# Editing a minibinder against a DinB-like protein

The target is a DinB-like domain-containing protein from the yeast family Sporidiobolaceae, and the sequence here may be just one of its domains.

Target sequence: MAGIAAAEGIANAVNDSDNPSEVLYLVACHFLSQLENLLQTSVVTDYHLTFTSKLSPGSTIGKHIRHLVDHYRLLLEGLKHSNASSSSSSSSSQPPLLVDYDVRTRNQEAETSHAACLESVRILRDRITQETGEGKAVDPERIVRLKATTPVQVEVGTTFARELWFASFHAVHHFALLRVIATGELGLDVAKDFGVAPSTLVHRQEDKEESKGLSKL

Starting binder, 88 residues: MSKLQIKQEQKIISEILDLLFKAYRAKRKSKNPKAYRKLIRKAMFKLNKLQRELRKAKSDEERKEILKKAKDLKKEVKSELKKLKEKD

Folding the sequences together gives this model.
């Protein structure tokens, strides 16, 4: 039993049809679709975006949305920049992605204008969908060098899959705060599944089928 | 723009994505994972095209036509997923 499960795991890894970037893009699309729905049905005005939270001082819905969008965007812009400057014909390895989450190319209009905020979410969703739909899977182990500003400037090594995963984990944090401000402080009606990870929406019937399949082996 | 129409559009998009997560889970335990990946990629491409059409739509009539295409996409994905799972 254990040896068979390990052999199947190895066969799946060799098959390489399980690119973790694929599912991580689906997760991103899930959360961005929820965010677009929030902006079209609940948080629908500039006032809603700019309301300053009393529970999280200095925080607004618009700022939370811009921060989560920028986190995804800066990662994907690192990919675009690296691909544009890479023209190696003799190298089998890809150069590291350079990512700086502190870049000052922020879109301040998206924090305060509902139309700009919604547009920023839509642009990001389109970019991520394009990445999944074209079969140009990014190597999930692609090295990413993060610039960090601390007492001293350093570069921290990570991978594309780890950063894409973190962008969604980071978004979940913002979604929790968005719900608190929207429902708790503004009294808005927010979808019950807002901020719920995709795996909790999968029916138990699929899990039962998986168990039965393994038993028959 | 009607809140009901927006909710219907968002609901169908969410349902298609849910089917794609189911397809991903089925892929992980499948003898033919490439077929599931192809389904996911094709569906994501079609979904993106439909969402872009929704953003460009100039009338409620156009939006209703696109919603119909989205419902057809959902049926297509569900049917193809069922066929792939039966072959496993």
């Amino acid at each position: 039993m254990a040896g068979i499960a390990a052999a199947e795991g190895i066969a799946n890894a060799v098959n390489d049809s399980d690119n973790p970037s694929e599912v991580l893009y689906l997760v991103a699309c899930h959360f961005l679709s929820q965010l677009e729905n929030l902006l079209q049905t609940s948080v629908v005005t500039d006032y809603h975006l700019t309301f300053t939270s009393k529970l999280s001082p200095g925080s607004t819905i618009g700022k939370h949305i811009r921060h989560l969008v920028d986190h995804y965007r800066l990662l994907l812009e690192g990919l675009k920049h690296s691909n544009a400057s890479s023209s190696s014909s003799s190298s089998s390895s890809q150069p590291p992605l350079l990512v700086d989450y502190d870049v000052r190319t922020r879109n301040q209009e998206a924090e305060t204008s509902h139309a700009a905020c919604l547009e920023s979410v839509r642009i990001l969703r389109d970019r991520i969908t394009q990445e999944t739909g074209e079969g140009k899977a990014v190597d999930p182990e692609r090295i990413v060098r993060l610039k960090a500003t601390t007492p001293v400037q350093v570069e921290v090594g990570t991978t594309f899959a780890r950063e894409l995963w973190f962008a969604s984990f980071h978004a979940v944090h913002h979604f929790a705060l968005l719900r608190v401000i929207a429902t708790g402080e503004l009294g808005l009606d927010v979808a019950k599944d807002f901020g719920v990870a995709p795996s909790t929406l999968v029916h138990r019937q699929e899990d039962k089928e998986e168990s039965k399949g393994l038993s028959k082996l | 723009m009607s809140k009901l129409q927006i909710k219907q559009e968002q609901k169908i998009i969410s349902e298609i994505l849910d089917l794609l997560f189911k397809a991903y889970r089925a892929k992980r335990k499948s003898k033919n994972p490439k077929a599931y990946r192809k389904l996911i990629r094709k569906a994501m491409f079609k979904l993106n095209k439909l969402q872009r059409e929704l953003r460009k739509a100039k009338s409620d009539e156009e939006r209703k036509e696109i919603l119909k295409k989205a419902k057809d996409l959902k049926k297509e994905v569900k049917s193809e997923l069922k066929k792939l799972k039966e072959k496993d």

The site is mostly helical. Target Val23, Leu26, Val27 and Cys29 offer nonpolar surface, as does the stretch around Pro198, while Glu22, Arg122, Arg125 and Asp126 supply charge. The binder meets it with two helices.

Structures and outcomes alike are computed: a model's assessment of the predicted interface decides each effect, and nothing is measured at the bench. Each round edits the baseline, the best design so far, and is compared with it.

## Round 1: S14N

S14N, in the binder's first helix, is predicted to be harmful. Ser14 has no steady partner, whereas asparagine hydrogen-bonds to target Ser33. That bond may not repay the cost of fitting a larger polar group and stripping its water. Serine stays.

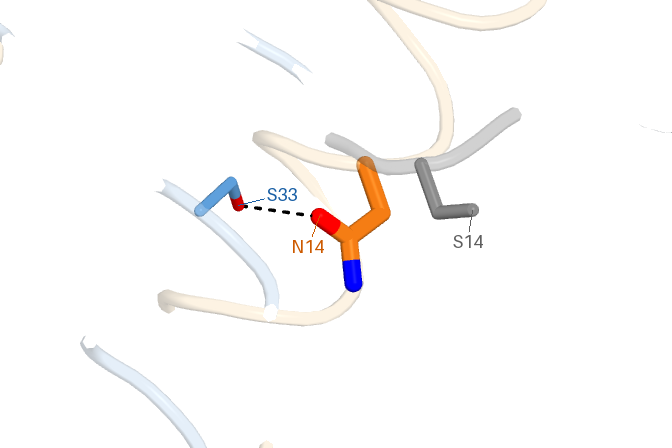
S14N beside target Ser33, with the old side chain gray, the new one orange and the target blue. Dashes in these pictures mark polar contacts in a single prediction; some don't hold up in repeat predictions, and the text doesn't count them.

## Round 2: R25K

The model finds R25K, also in helix 1, harmless. Arg25 makes no lasting contact, while lysine forms a salt bridge with target Glu206. Binder Leu20 meanwhile loses target Leu26, perhaps offsetting the new ion pair. The edit is not kept.

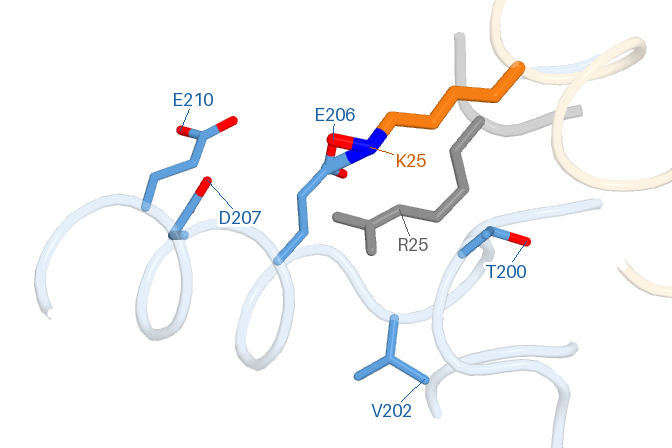
R25K near target Val202, Glu206 and Glu210.

## Round 3: R55Y

R55Y, in helix 2, brings a predicted gain. Tyrosine gives up a salt bridge with target Asp126 but still lies against target Arg122, where a neutral ring plausibly fits better than another positive charge.

Elsewhere, binder Phe21, Arg37 and Arg41 gain contacts with target Val23, Glu22 and Thr132 respectively, while binder Met44 leaves target Cys29 and Thr129. Tyr55 enters the baseline.

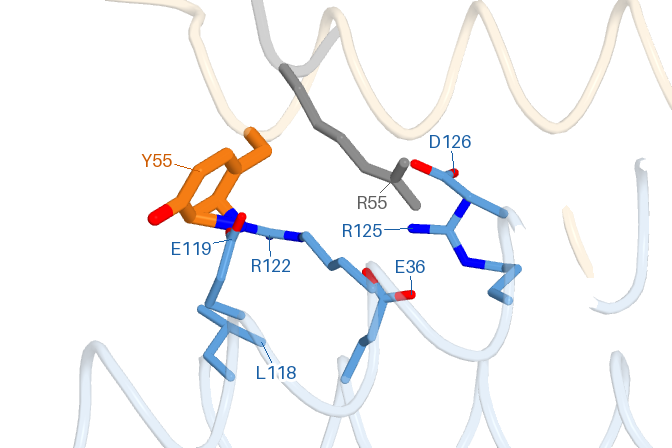
R55Y among target Leu118, Glu119, Arg122 and Asp126.

## Round 4: Q10T and F45K

Together, Q10T and F45K give a large predicted loss. In the baseline, Gln10 of helix 1 rests against target Asn37, and Phe45 of helix 2 covers target Thr129, Gln130 and Gly133. The model cannot place the edited binder reliably, so there are no new contacts to interpret, and this round cannot apportion blame. Both edits are dropped.

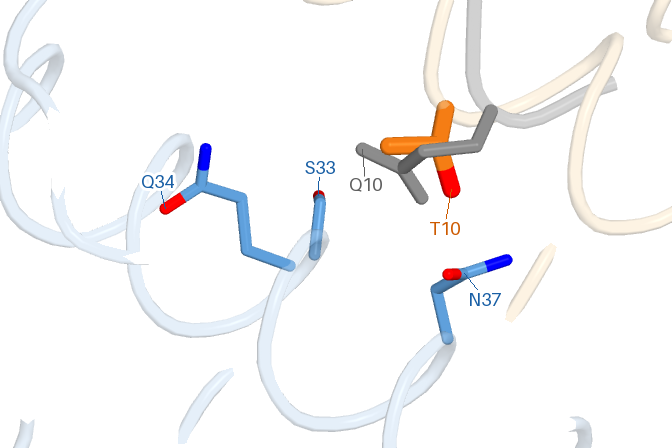
Q10T near target Ser33, Gln34 and Asn37.

## Round 5: F45V and Y55F

With F45V and Y55F, the design is less likely to bind, by the model. Val45 only grazes target Thr129, abandoning most of the surface the ring covered. Phe55 keeps target Arg122 and adds Leu118, but binder Arg52 now sits near the like charge of that arginine. Lost packing or repulsion could be responsible, and neither edit is kept.

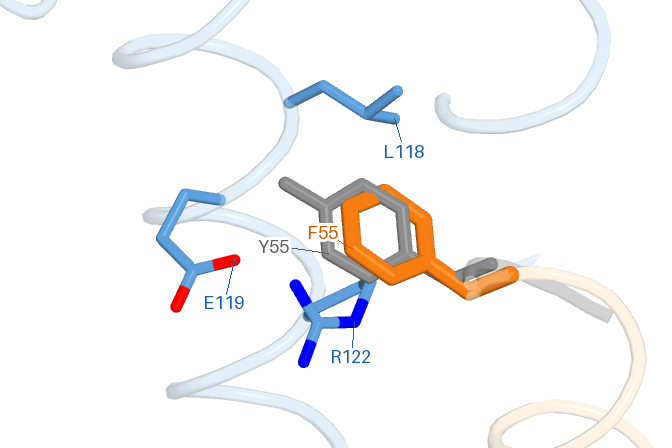
Y55F beside target Leu118, Glu119 and Arg122.

## Round 6: S14N

On the baseline containing Tyr55, S14N is again a predicted loss. Asparagine makes the hydrogen bond to target Ser33 that serine lacks, but binder Phe21 loses target Val23 and binder Arg37 loses target Glu22. The repeat suggests that the smaller serine fits better, and it stays.

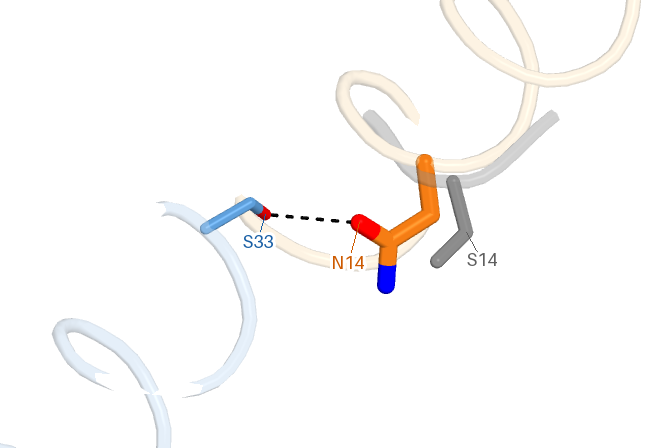
S14N next to target Ser33.

## Round 7: K27S

K27S, in helix 1, is predicted to be harmless. Serine finds no steady contact to replace lysine's salt bridge with target Glu22. New bridges from binder Arg28 and Arg37 to target Asp16 and Asp18 may compensate. The baseline is unchanged.

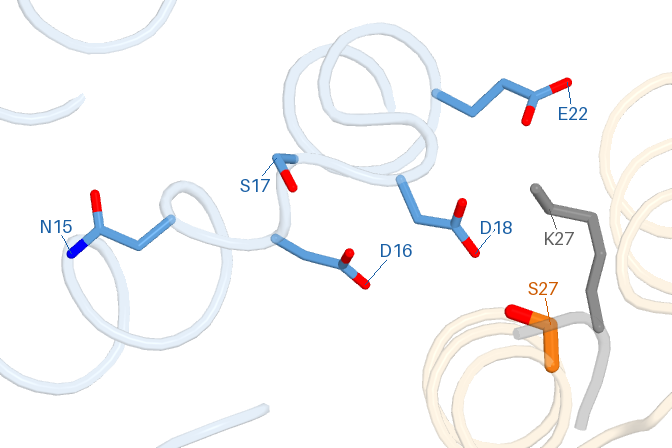
K27S near target Asp16, Asp18 and Glu22.

## Round 8: L20V and M44T

L20V with M44T is predicted to be very harmful. Binder Leu20 and Met44 converge on target Leu26 from separate helices, with Met44 also reaching target Thr132. Val20 scarcely reaches that leucine, and Thr44 retains it alone. The binder shifts, and its Leu17 leaves target Cys29. Shorter, beta-branched residues probably underfill this patch and suit helices less well, though their effects are not separated. Both are discarded.

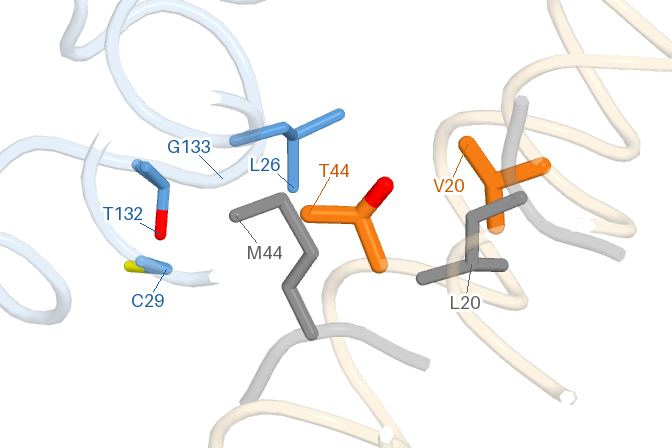
M44T and L20V around target Leu26, Cys29 and Thr132.

## Round 9: Q10T

Q10T alone makes the design far less likely to bind, by the model. Threonine keeps glutamine's contact with target Asn37 and even adds a hydrogen bond. However, the binder moves, and its Phe21, Lys27 and Arg41 lose interactions with target Val23, Glu22 and Thr132. The shorter side chain may reach its partner only at the expense of distant contacts. Gln10 stays, and since Q10T suffices for a large loss, the effect of F45K in round 4 remains unknown.

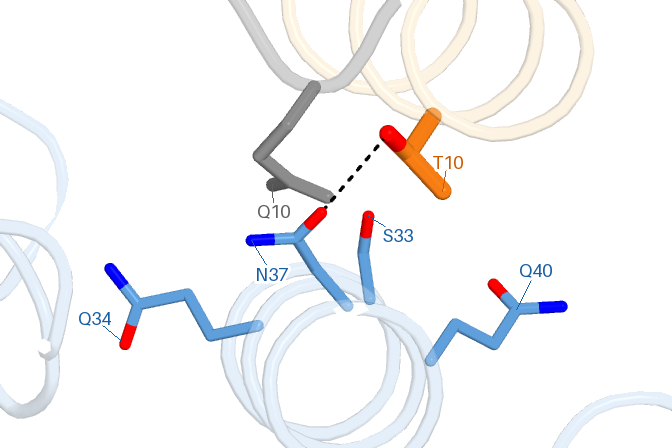
Q10T among target Ser33, Asn37 and Gln40.

## Round 10: F21Y and F45L

A predicted loss follows F21Y and F45L. In helix 1, Tyr21 keeps phenylalanine's contacts with target Val23, Leu26 and Val27 and hydrogen-bonds to the Leu26 backbone, but trades target Pro198, Thr200 and Leu201 for His30 and Val202. Binder Leu45, like valine earlier, merely brushes target Thr129. That parallel hints that the Phe45 ring matters, without isolating it. Neither edit is adopted.

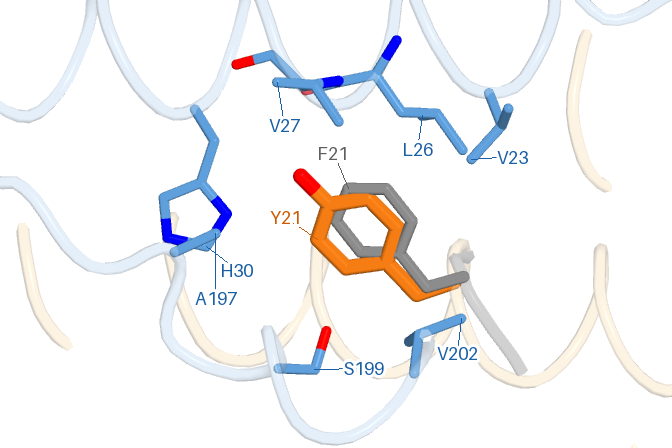
F21Y among target Val23, Leu26, Val27 and His30.

## Round 11: K29R

K29R, in helix 1, is predicted to be neutral. Lysine has no steady partner and arginine hardly reaches target Glu210, as befits a peripheral position. New polar contacts from binder Arg25 and Arg28 bring no evident benefit, and Lys29 stays.

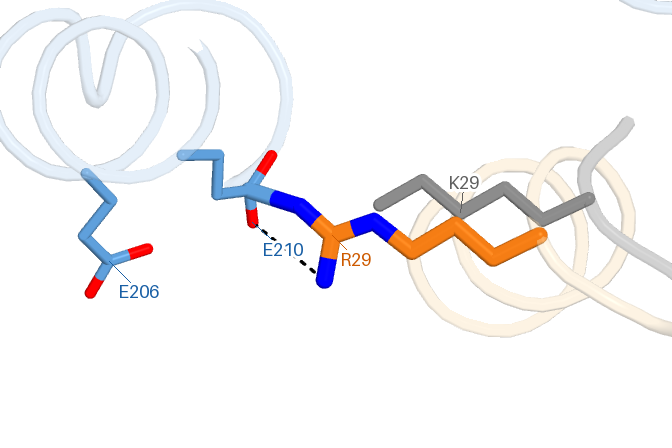
K29R near target Glu206 and Glu210.

## Round 12: D18M

D18M, in helix 1, is predicted to be helpful. Aspartate's hydrogen bond to target Ser199 gives way to methionine packing against target Leu201 and Val202. A flexible nonpolar chain probably suits these neighbours better than a carboxylate, which is costly to shield from water. Binder Lys22 also gains target Val202, Glu206 and Glu209, although binder Leu17 loses target Cys29. Met18 is carried forward.

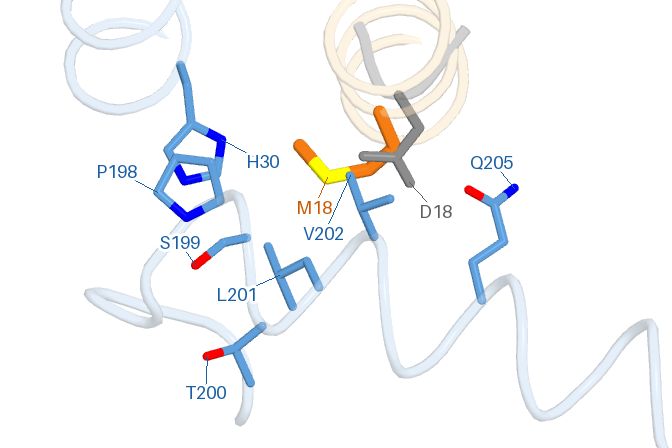
D18M beside target Ser199, Leu201 and Val202.

## Round 13: F21M

F21M leaves the prediction about level. Methionine holds target Leu26, Val27 and Pro198 but lacks the ring's contacts with Val23, His30 and Val202. Covering the middle of this nonpolar patch may be enough, particularly as binder Leu17 regains target Cys29. The baseline retains Phe21.

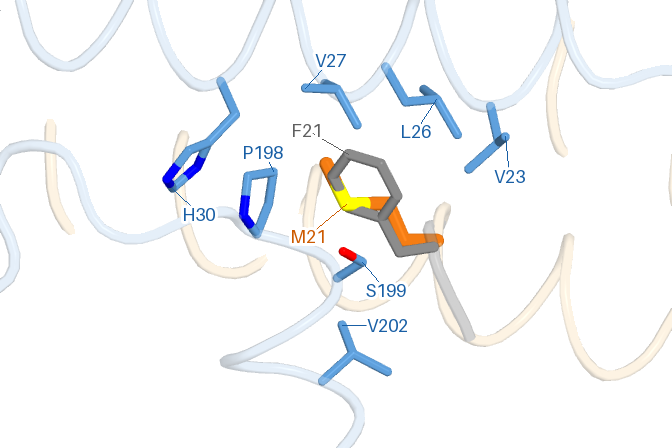
F21M among target Leu26, Val27, His30 and Pro198.

## Round 14: L17E

The model judges L17E, in helix 1, harmful. Glutamate lies against target His30 as leucine does, and adds hydrogen bonds to it and to target Ser33. Binder Arg41, however, loses its packing with target Thr132 and Gly133. Partly burying a charge may cost more than the new bonds return, and the edit is dropped.

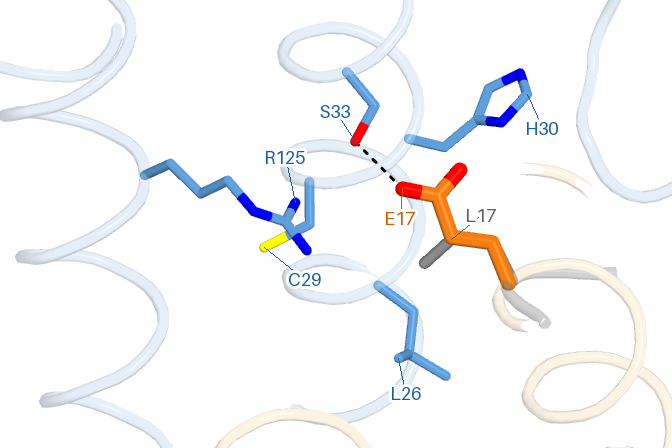
L17E beside target Cys29, His30 and Ser33.

## Round 15: K27N

K27N makes binding less likely, by the model. Asparagine loses the salt bridge with target Glu22 and only skims target Ser17. Binder Arg41 takes up that glutamate and releases its hydrogen bond to target Thr132. Serine loses the same bridge harmlessly, so that loss alone cannot explain the result, and the contacts leave the difference unclear. Lys27 stays.

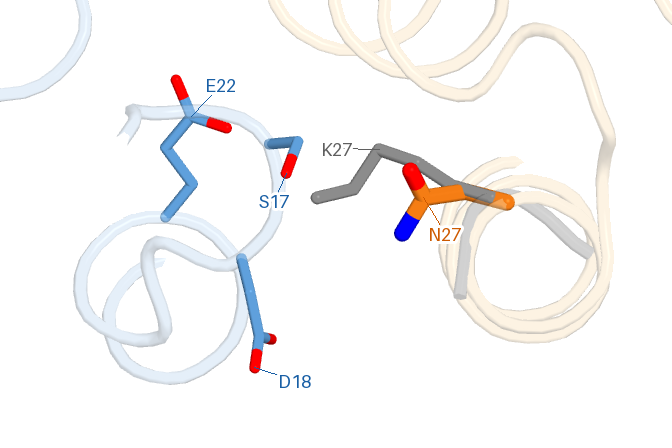
K27N near target Ser17, Asp18 and Glu22.

## Round 16: L17Y and M44L

L17Y and M44L together yield a predicted gain. Where Leu17 touches only target His30, tyrosine also spans Leu26, Cys29 and Ser33 and hydrogen-bonds to the Cys29 backbone. Leu44 keeps methionine's contacts with target Leu26 and Thr132 and adds Cys29 and Thr129. Fuller packing from both helices is a likely reason, though neither edit can be credited alone. Both join the baseline.

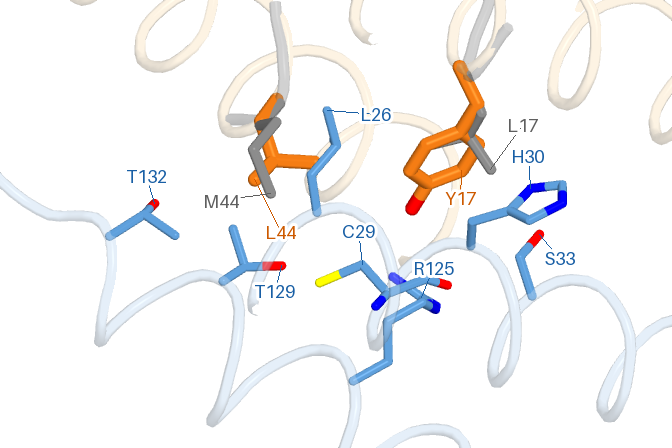
M44L and L17Y around target Leu26, Cys29, His30 and Thr129.

## Round 17: K3R and R28K

K3R and R28K, both in helix 1, are predicted to be harmless. Either residue at binder position 3 only grazes target Thr41, and Lys28 loses arginine's faint contact with target Asp18. Swaps that preserve charge at the rim would be expected to matter little. Neither is kept.

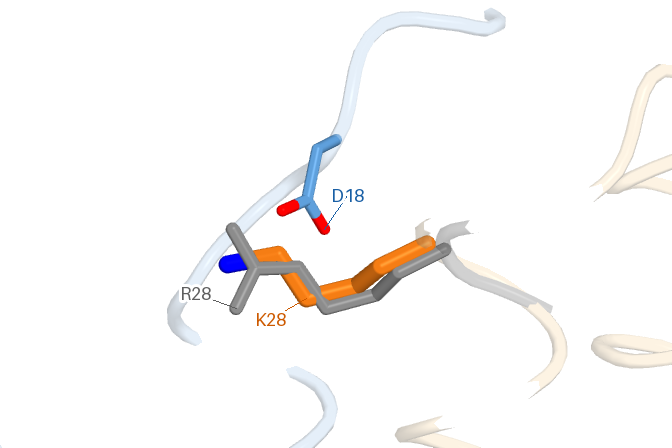
R28K near target Asp18.

## The design with L17Y, D18M, M44L and R55Y

The best design carries these four edits. By the model it is far more likely to bind than the starting binder, and its interface is predicted with confidence.

Final sequence: MSKLQIKQEQKIISEIYMLLFKAYRAKRKSKNPKAYRKLIRKALFKLNKLQRELYKAKSDEERKEILKKAKDLKKEVKSELKKLKEKD

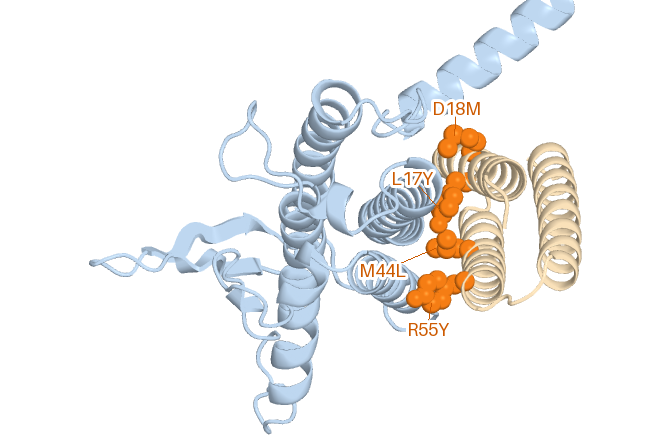
The whole final complex, with the target pale blue, the binder pale orange and side chains that differ from the start as orange spheres.

## What this target wants from a binder

The predictions favor ample hydrophobic or aromatic side chains around target Leu26, Cys29 and His30, supplied by binder Tyr17, Leu20, Phe21 and Leu44, with methionine tolerated at 21. They also favor nonpolar Met18 against target Leu201 and Val202, aromatic Tyr55 against target Arg122, and Gln10 beside target Asn37. Binder Phe45 probably contributes too, though it is never edited alone. At the rim, binder Lys27, Lys34 and Arg37 complement the acidic patch of target Asp16 and Glu22, while lysine and arginine appear interchangeable at binder positions 3, 25, 28 and 29.

The predictions disfavor threonine at binder position 10, asparagine at 14 or 27, glutamate at 17, and shrinking 20 and 44 together. Several of these edits add a hydrogen bond and still lose, so a new polar contact is best judged alongside the packing it disturbs.